A minibinder for the 3'-phosphoesterase domain of DNA ligase D

How can a small helical protein hold on to a surface where greasy side chains lie among charged ones? That was the problem posed by this site on a DNA ligase D 3'-phosphoesterase domain-containing protein, whose strands and loops mix hydrophobic residues with glutamates and lysines. All structures and outcomes here were computed, not measured, and real binding may differ.

The target was: MPTFVVHEHWATAHHFDFRLEMDGVLKSWAVPKGPPLESGTKRLAIAVEDHALEYGSFEGTIPEGGYGAGKVTIWDRGEYVLMEREPHMILIDIQGARLRGPYVLIFMKEERGQEQWLLFKKSS

The starting binder, 69 residues long, was: NYDEETRKLALRTALSTSRTDASKVKELERELKKGKLGKRLERIVKRAIKALKEGGEGVAYVRAELVEM

Computed backbone of the complex, before any changes:
């Protein structure tokens, strides 16, 4: 089964990175407030560059002096089942320690070359 | 239930991000004219048309609601 990982990044701007093993890479979104634990909350998820699969196991401190400096930890990890996929919508069943059940990523808009998506937990 | 799922799929297709906003509005207005949506989906379609004409982020929330249903 494909993997997911959520990195927590304690940089100048604290944020989370939500990553899905998909198409041989880690498809990645920056989620400023982190993935929601409850249904009904929709979180901004900003699409960022794909990462190599081995980055999913990374933890460490990025040296000061540049953007992204700070502590990176794995906040959650596990596997997921792909339920539906369209160019601008992904429905998955997450099997993590914190995140469990159906989650949706839905494209919202593109602004200045930056794709903005919504990430939320689907009600059962 | 199959009728509701078919209507939801048609609306998700009408709101496809590959379409222009004008094309989306035209298709949604066509669906309203048919009068076969039911009250819940009719309200959703009207919200979608308003959001599209205003150019805001509201369309994504309508798409999210259609997936949630």

The binder's second helix lay across the strands, with A60 against target M108, Y61 against target K42 and L118, R63 against target I106, A64 against target F120, and V67 against target V104. Binder E57 and E68 made polar contacts at either end of that row, while R12 and T17 reached over from the first helix. This design was the first lead, and each round's replacements were made on the current lead.

Round one introduced E57I and A60I in the second helix, and predicted recognition of the target was far poorer. E57 had touched target M108 and formed a salt bridge with target K109, while A60 had rested on the same methionine. The variant could not be placed reliably, but a lost charge pair and crowding by a branched side chain were both plausible causes.

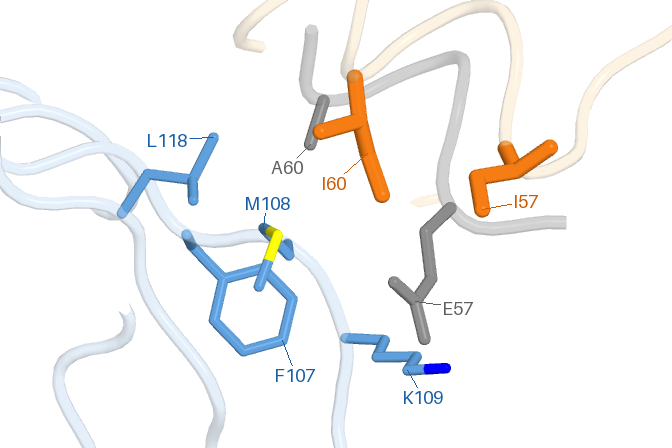
E57I and A60I, with old side chains in gray, new ones in orange, and target F107, M108, K109 and L118 in blue. Only one of the repeated predictions is pictured each time, with dashes for its possible hydrogen bonds; some don't hold up in repeat predictions, and the text doesn't count them.

With R63M and V67K, predicted affinity seemed far lower than that of the current lead. R63 had hydrogen-bonded to the backbone of target F107, and V67 had covered target V104. No clear binding arrangement emerged, though a lysine may have been costly to settle on that nonpolar spot.

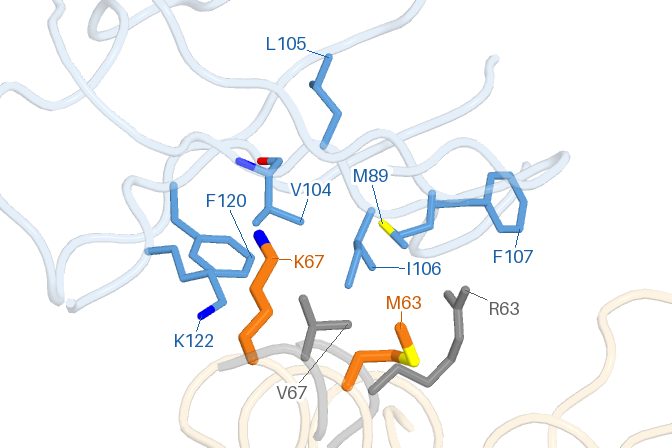
R63M and V67K near target V104, I106 and F107, with the variant laid onto the earlier design's pose.

E57D with A64S was predicted to be highly unfavorable for binding, and left the binder's position uncertain. Aspartate keeps the charge but is one carbon shorter, so it may have fallen short of target K109. Serine added a hydroxyl where alanine had offered only a methyl group to target F120.

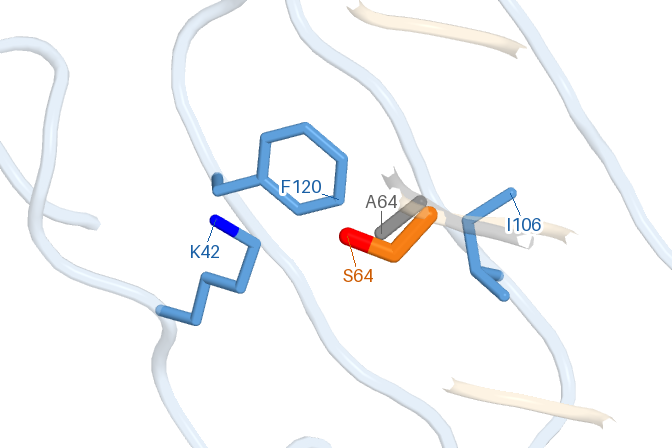
A64S beside target K42, I106 and F120.

The binder with R12N and R63N was expected to bind less avidly than the current lead. R12 had formed salt bridges with target E84 and E86, and R63 had lain along target I106. The new contacts were unresolved, but short, neutral asparagines could hardly have done the same jobs.

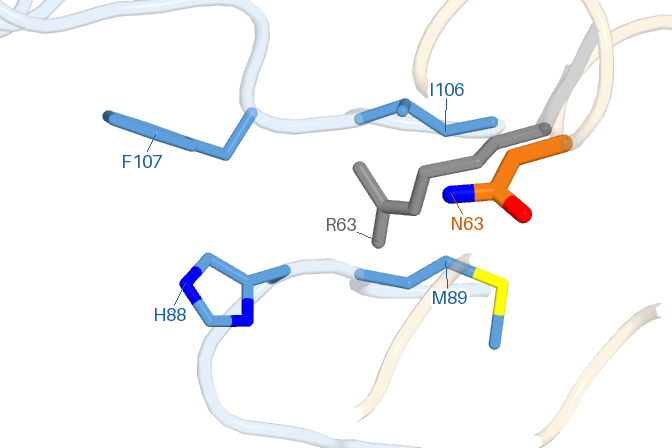
R63N beside target H88, M89, I106 and F107.

When R12N was paired with A64M, the prediction was looser binding, with no dependable pose. The charge facing target E84 and E86 was again gone, and methionine may have been too long for the space over target F120.

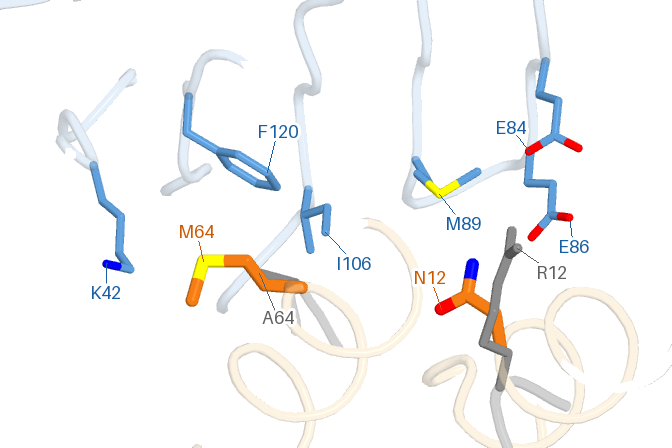
R12N and A64M with target E84, E86, I106 and F120.

Swapping in T6V and E57P left a weaker binder, by prediction. T6, in the first helix, had made no lasting target contact, whereas E57 had paired with target K109. Proline has no charge and restricts the backbone, either of which might have mattered, although the modelled complex was too uncertain to tell.

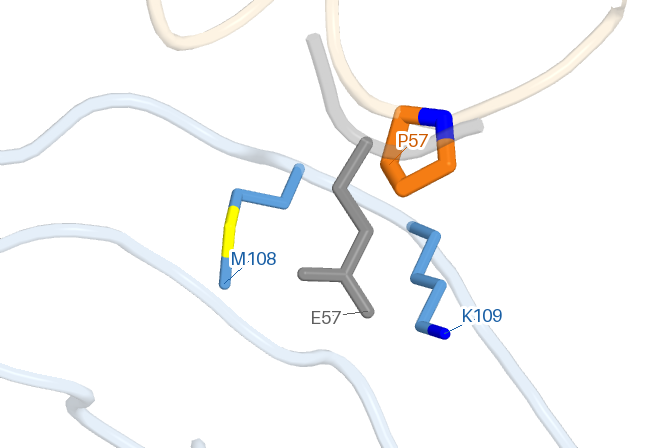
E57P beside target M108 and K109.

In the A64G and E68F variant, computed recognition was much poorer. Glycine removed the methyl group that had met target F120, and it also tends to loosen helices. Phenylalanine could not reproduce the hydrogen bonds from E68 to target S123 and its backbone. Where the new ring went remained unclear.

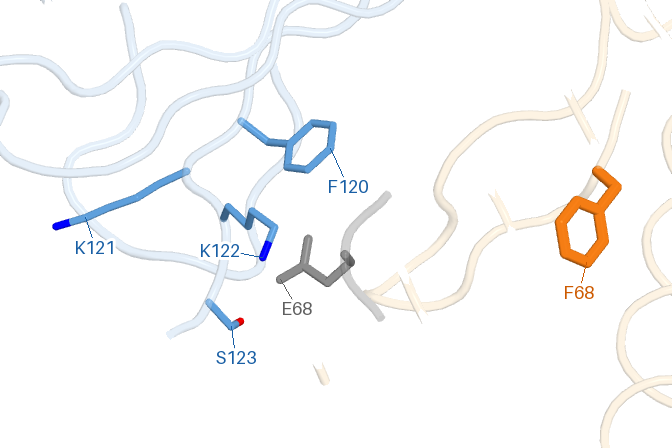
E68F near target F120, K122 and S123, with the variant overlaid on the earlier design's pose.

For A60S with E68K, modelled affinity appeared far below the current lead's, and no orientation could be trusted. Serine made the contact point for target M108 more polar. Lysine reversed the charge of the residue that had held target S123, perhaps inviting repulsion from target K121 and K122. The starting design was still the lead.

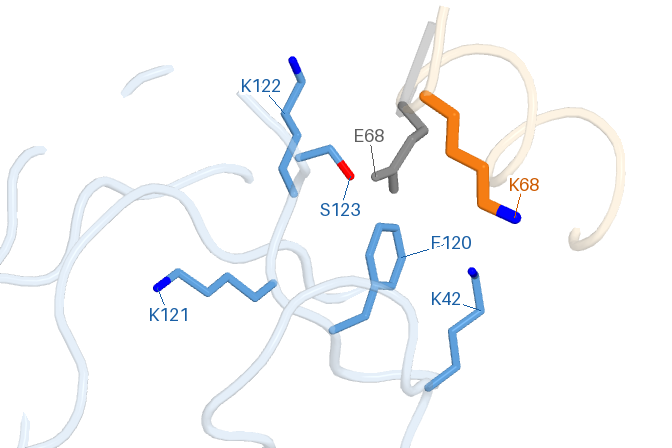
E68K near target K121, K122 and S123, with the variant superimposed on the earlier design's pose.

K53H with G56Q, both in the second helix, was predicted to be favorable for binding. Neither original residue had touched the target consistently, and H53 did not either, but Q56 now leaned against target K109. Extending the contact surface may have helped, as may exchanging glycine for a better helix former, though the histidine's share could not be separated out. Both replacements were carried forward.

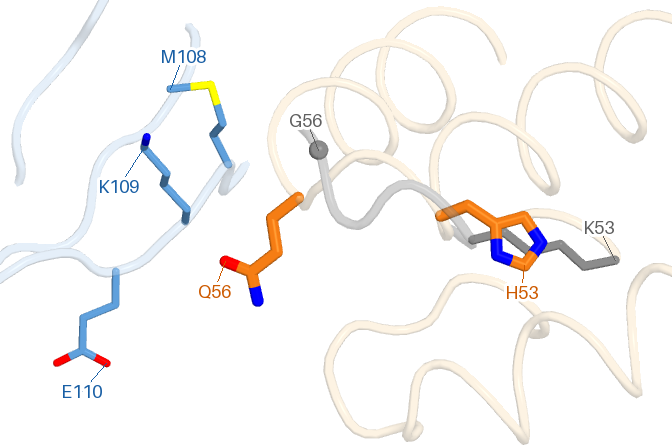
K53H and G56Q near target M108, K109 and E110, with the old binder laid onto the new pose.

A binder carrying R12Y and T17M was expected to hold the target far less avidly than this new lead. Tyrosine could not form arginine's salt bridges to target E84 and E86, and methionine lacked the hydroxyl suited to threonine's hydrogen bond with target H88. No credible pose showed what they did instead.

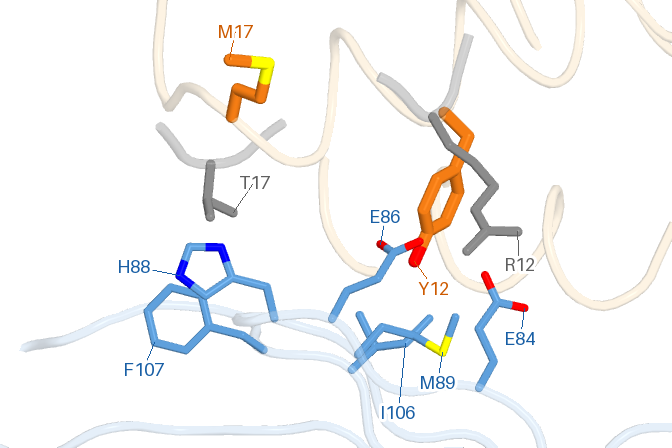
R12Y and T17M with target E84, E86, H88 and M89.

On introducing R63V and V67R, we saw much looser predicted binding and no settled placement. As in round two, the side chain that bonded to the backbone of target F107 was removed, and a positive charge replaced the valine over target V104. Either could have been responsible.

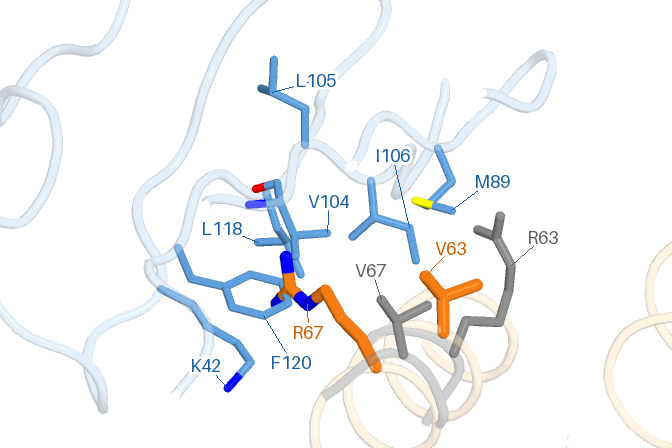
R63V and V67R near target V104, I106 and F120, with the variant laid onto the earlier design's pose.

Putting in H53Q and E57V was computed to leave a far weaker binder, whose contacts could not be assigned. H53 had had no steady partner, so suspicion fell more naturally on losing the salt bridge from binder E57 to target K109.

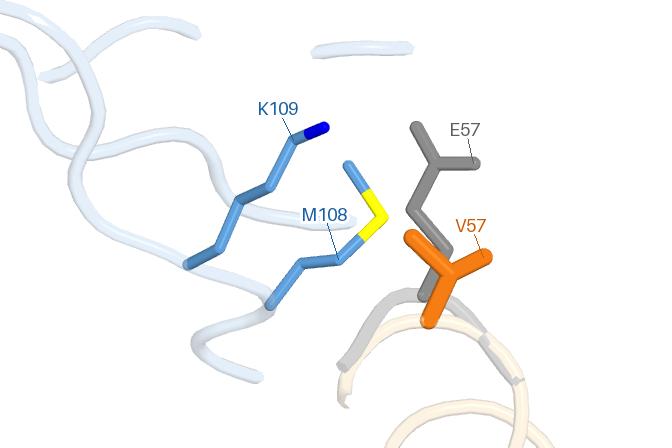
E57V beside target M108 and K109.

In the L11K and R63I variant, predicted recognition was far better. L11, in the first helix, had made no regular target contact, but K11 formed a salt bridge with target E84. I63 kept the contact with target I106 while giving up the hydrogen bond to target F107. Elsewhere, binder L15 gained target H88 and M89, and binder Y61 gained target M108, while R12 lost its salt bridges and T17 its hydrogen bond.

A new charge pair and a better hydrophobic match may both have contributed, and both replacements joined the lead. Arginine was evidently not indispensable at binder position 63, which cast more suspicion on the charged replacements of V67 in earlier rounds.

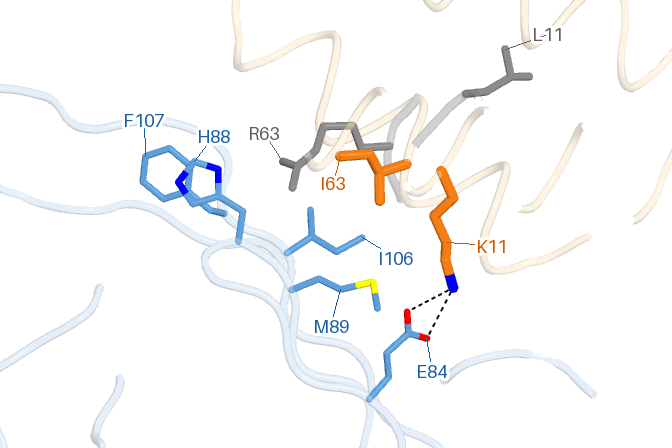
L11K and R63I with target E84, H88, M89 and I106.

With E57Q and A60L, computed affinity seemed far lower than the current lead's. Glutamine kept glutamate's length without its charge for target K109, and leucine added bulk where alanine had fitted against target M108. This echoed round one, again without a reliable structure to separate the two explanations.

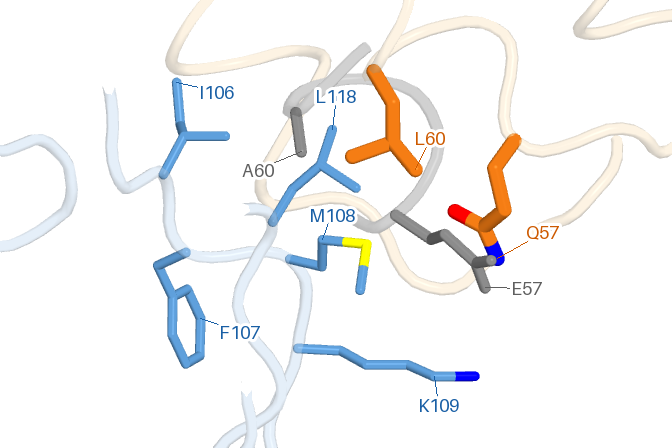
E57Q and A60L with target I106, M108, K109 and L118.

Q56Y with A60M was modelled as strongly unfavorable for binding. In the current lead, Q56 rested on target F107, and A60 still met target M108. Two larger side chains might have pushed the helix off that strand, although the variant's position was poorly defined.

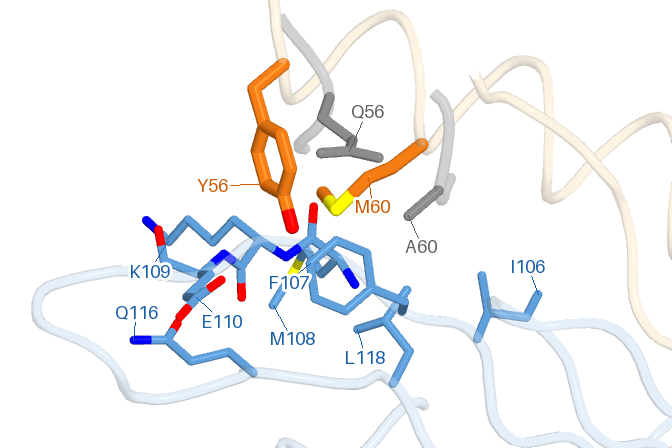
Q56Y and A60M near target F107, M108 and K109, with the variant overlaid on the earlier design's pose.

The binder with Q56G and Y61F was expected to bind much less avidly than the current lead. F61 kept tyrosine's contacts with target K42, M108 and L118. G56, however, only grazed target M108, where glutamine had rested on target F107, and binder E57 stopped packing against target K109. The contacts therefore pointed toward the glycine as the likelier cause.

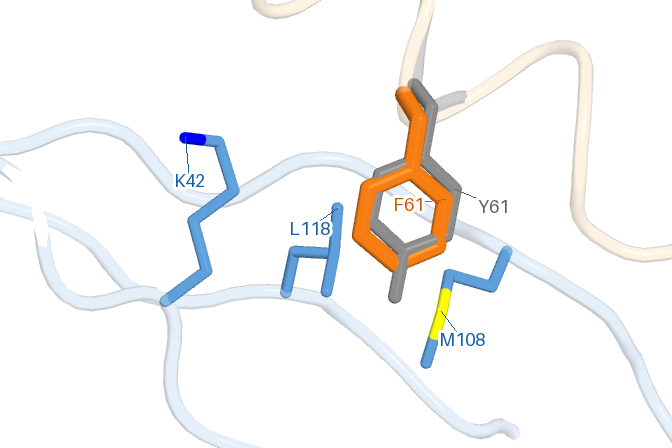
Y61F beside target K42, M108 and L118.

When A60M and E68S were introduced, predicted binding became far looser, and no convincing complex formed. By now E68 lay against target F120 and K122 as well as bonding to target S123, a reach that serine probably could not match. Methionine may again have crowded target M108.

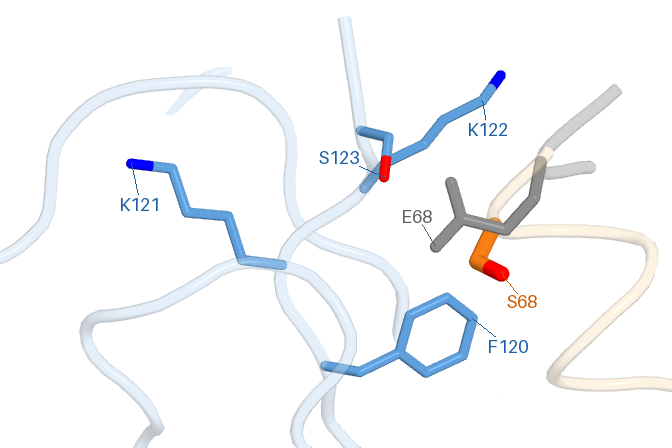
E68S beside target F120, K121, K122 and S123.

Swapping in G55A and Y61F gave a stronger predicted binder, and both replacements were kept. Binder position 55 had no persistent target contact before or after, and F61 retained target K42 and L118 but left M108. In the first helix, K11 gained target M89, S18 hydrogen-bonded to target H88, and R19 met target P87, while L15 lost target M89 and T17 lost target H88. The local contacts did not explain the gain, though alanine may have steadied the second helix. Since Y61F appeared in both a gain and a loss, its own effect remained uncertain.

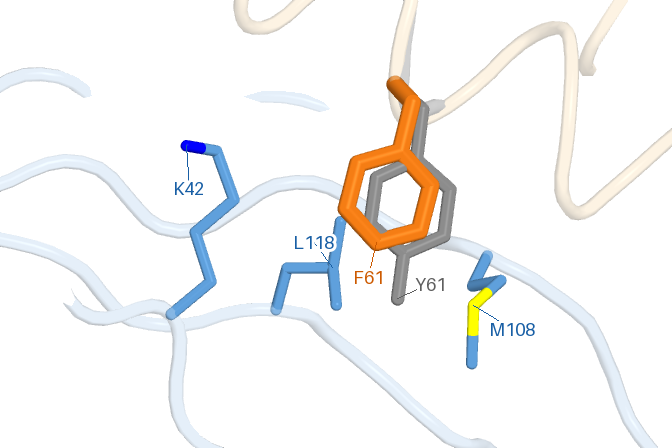
Y61F with target K42, M108 and L118.

That design was the best overall, with far better predicted binding than the start. It carried L11K, K53H, G55A, G56Q, Y61F and R63I.

Its sequence was: NYDEETRKLAKRTALSTSRTDASKVKELERELKKGKLGKRLERIVKRAIKALHEAQEGVAFVIAELVEM

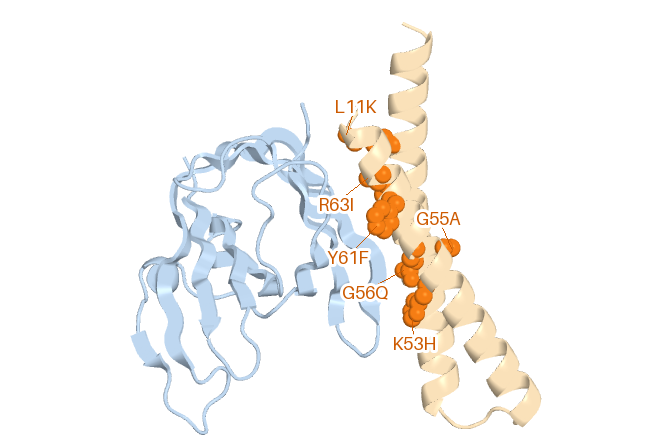
The whole final complex, with the target in pale blue, the binder in pale orange, and side chains that differ from the start as orange spheres.

So what did this target want? The predictions favored a nonpolar stripe along the binder's second helix: small alanines at 60 and 64 against target M108 and F120, an aromatic ring at 61 against target K42 and L118, and branched hydrophobic residues at 63 and 67 against target I106 and V104. Glutamates flanked the stripe, with binder E57 pairing with target K109 and binder E68 bonding to target S123.

Around that core, they favored alanine and glutamine over glycine at binder positions 55 and 56, with Q56 and H53 both lying against target K109 in the final model. From the first helix, lysines at 11 and 26 paired with target E84 and E110, while L15, S18 and R19 gathered around target H88.

Because replacements came in pairs, the warnings are inferences too. The predictions disfavored designs that changed the binder's alanines at 60 or 64, put a positive charge at 67, restored glycine at 56, or gave up either flanking glutamate, as well as those that removed R12 before K11 was there to meet target E84. What they favored was a close hydrophobic fit in the middle, with long polar side chains reaching partners at the edges.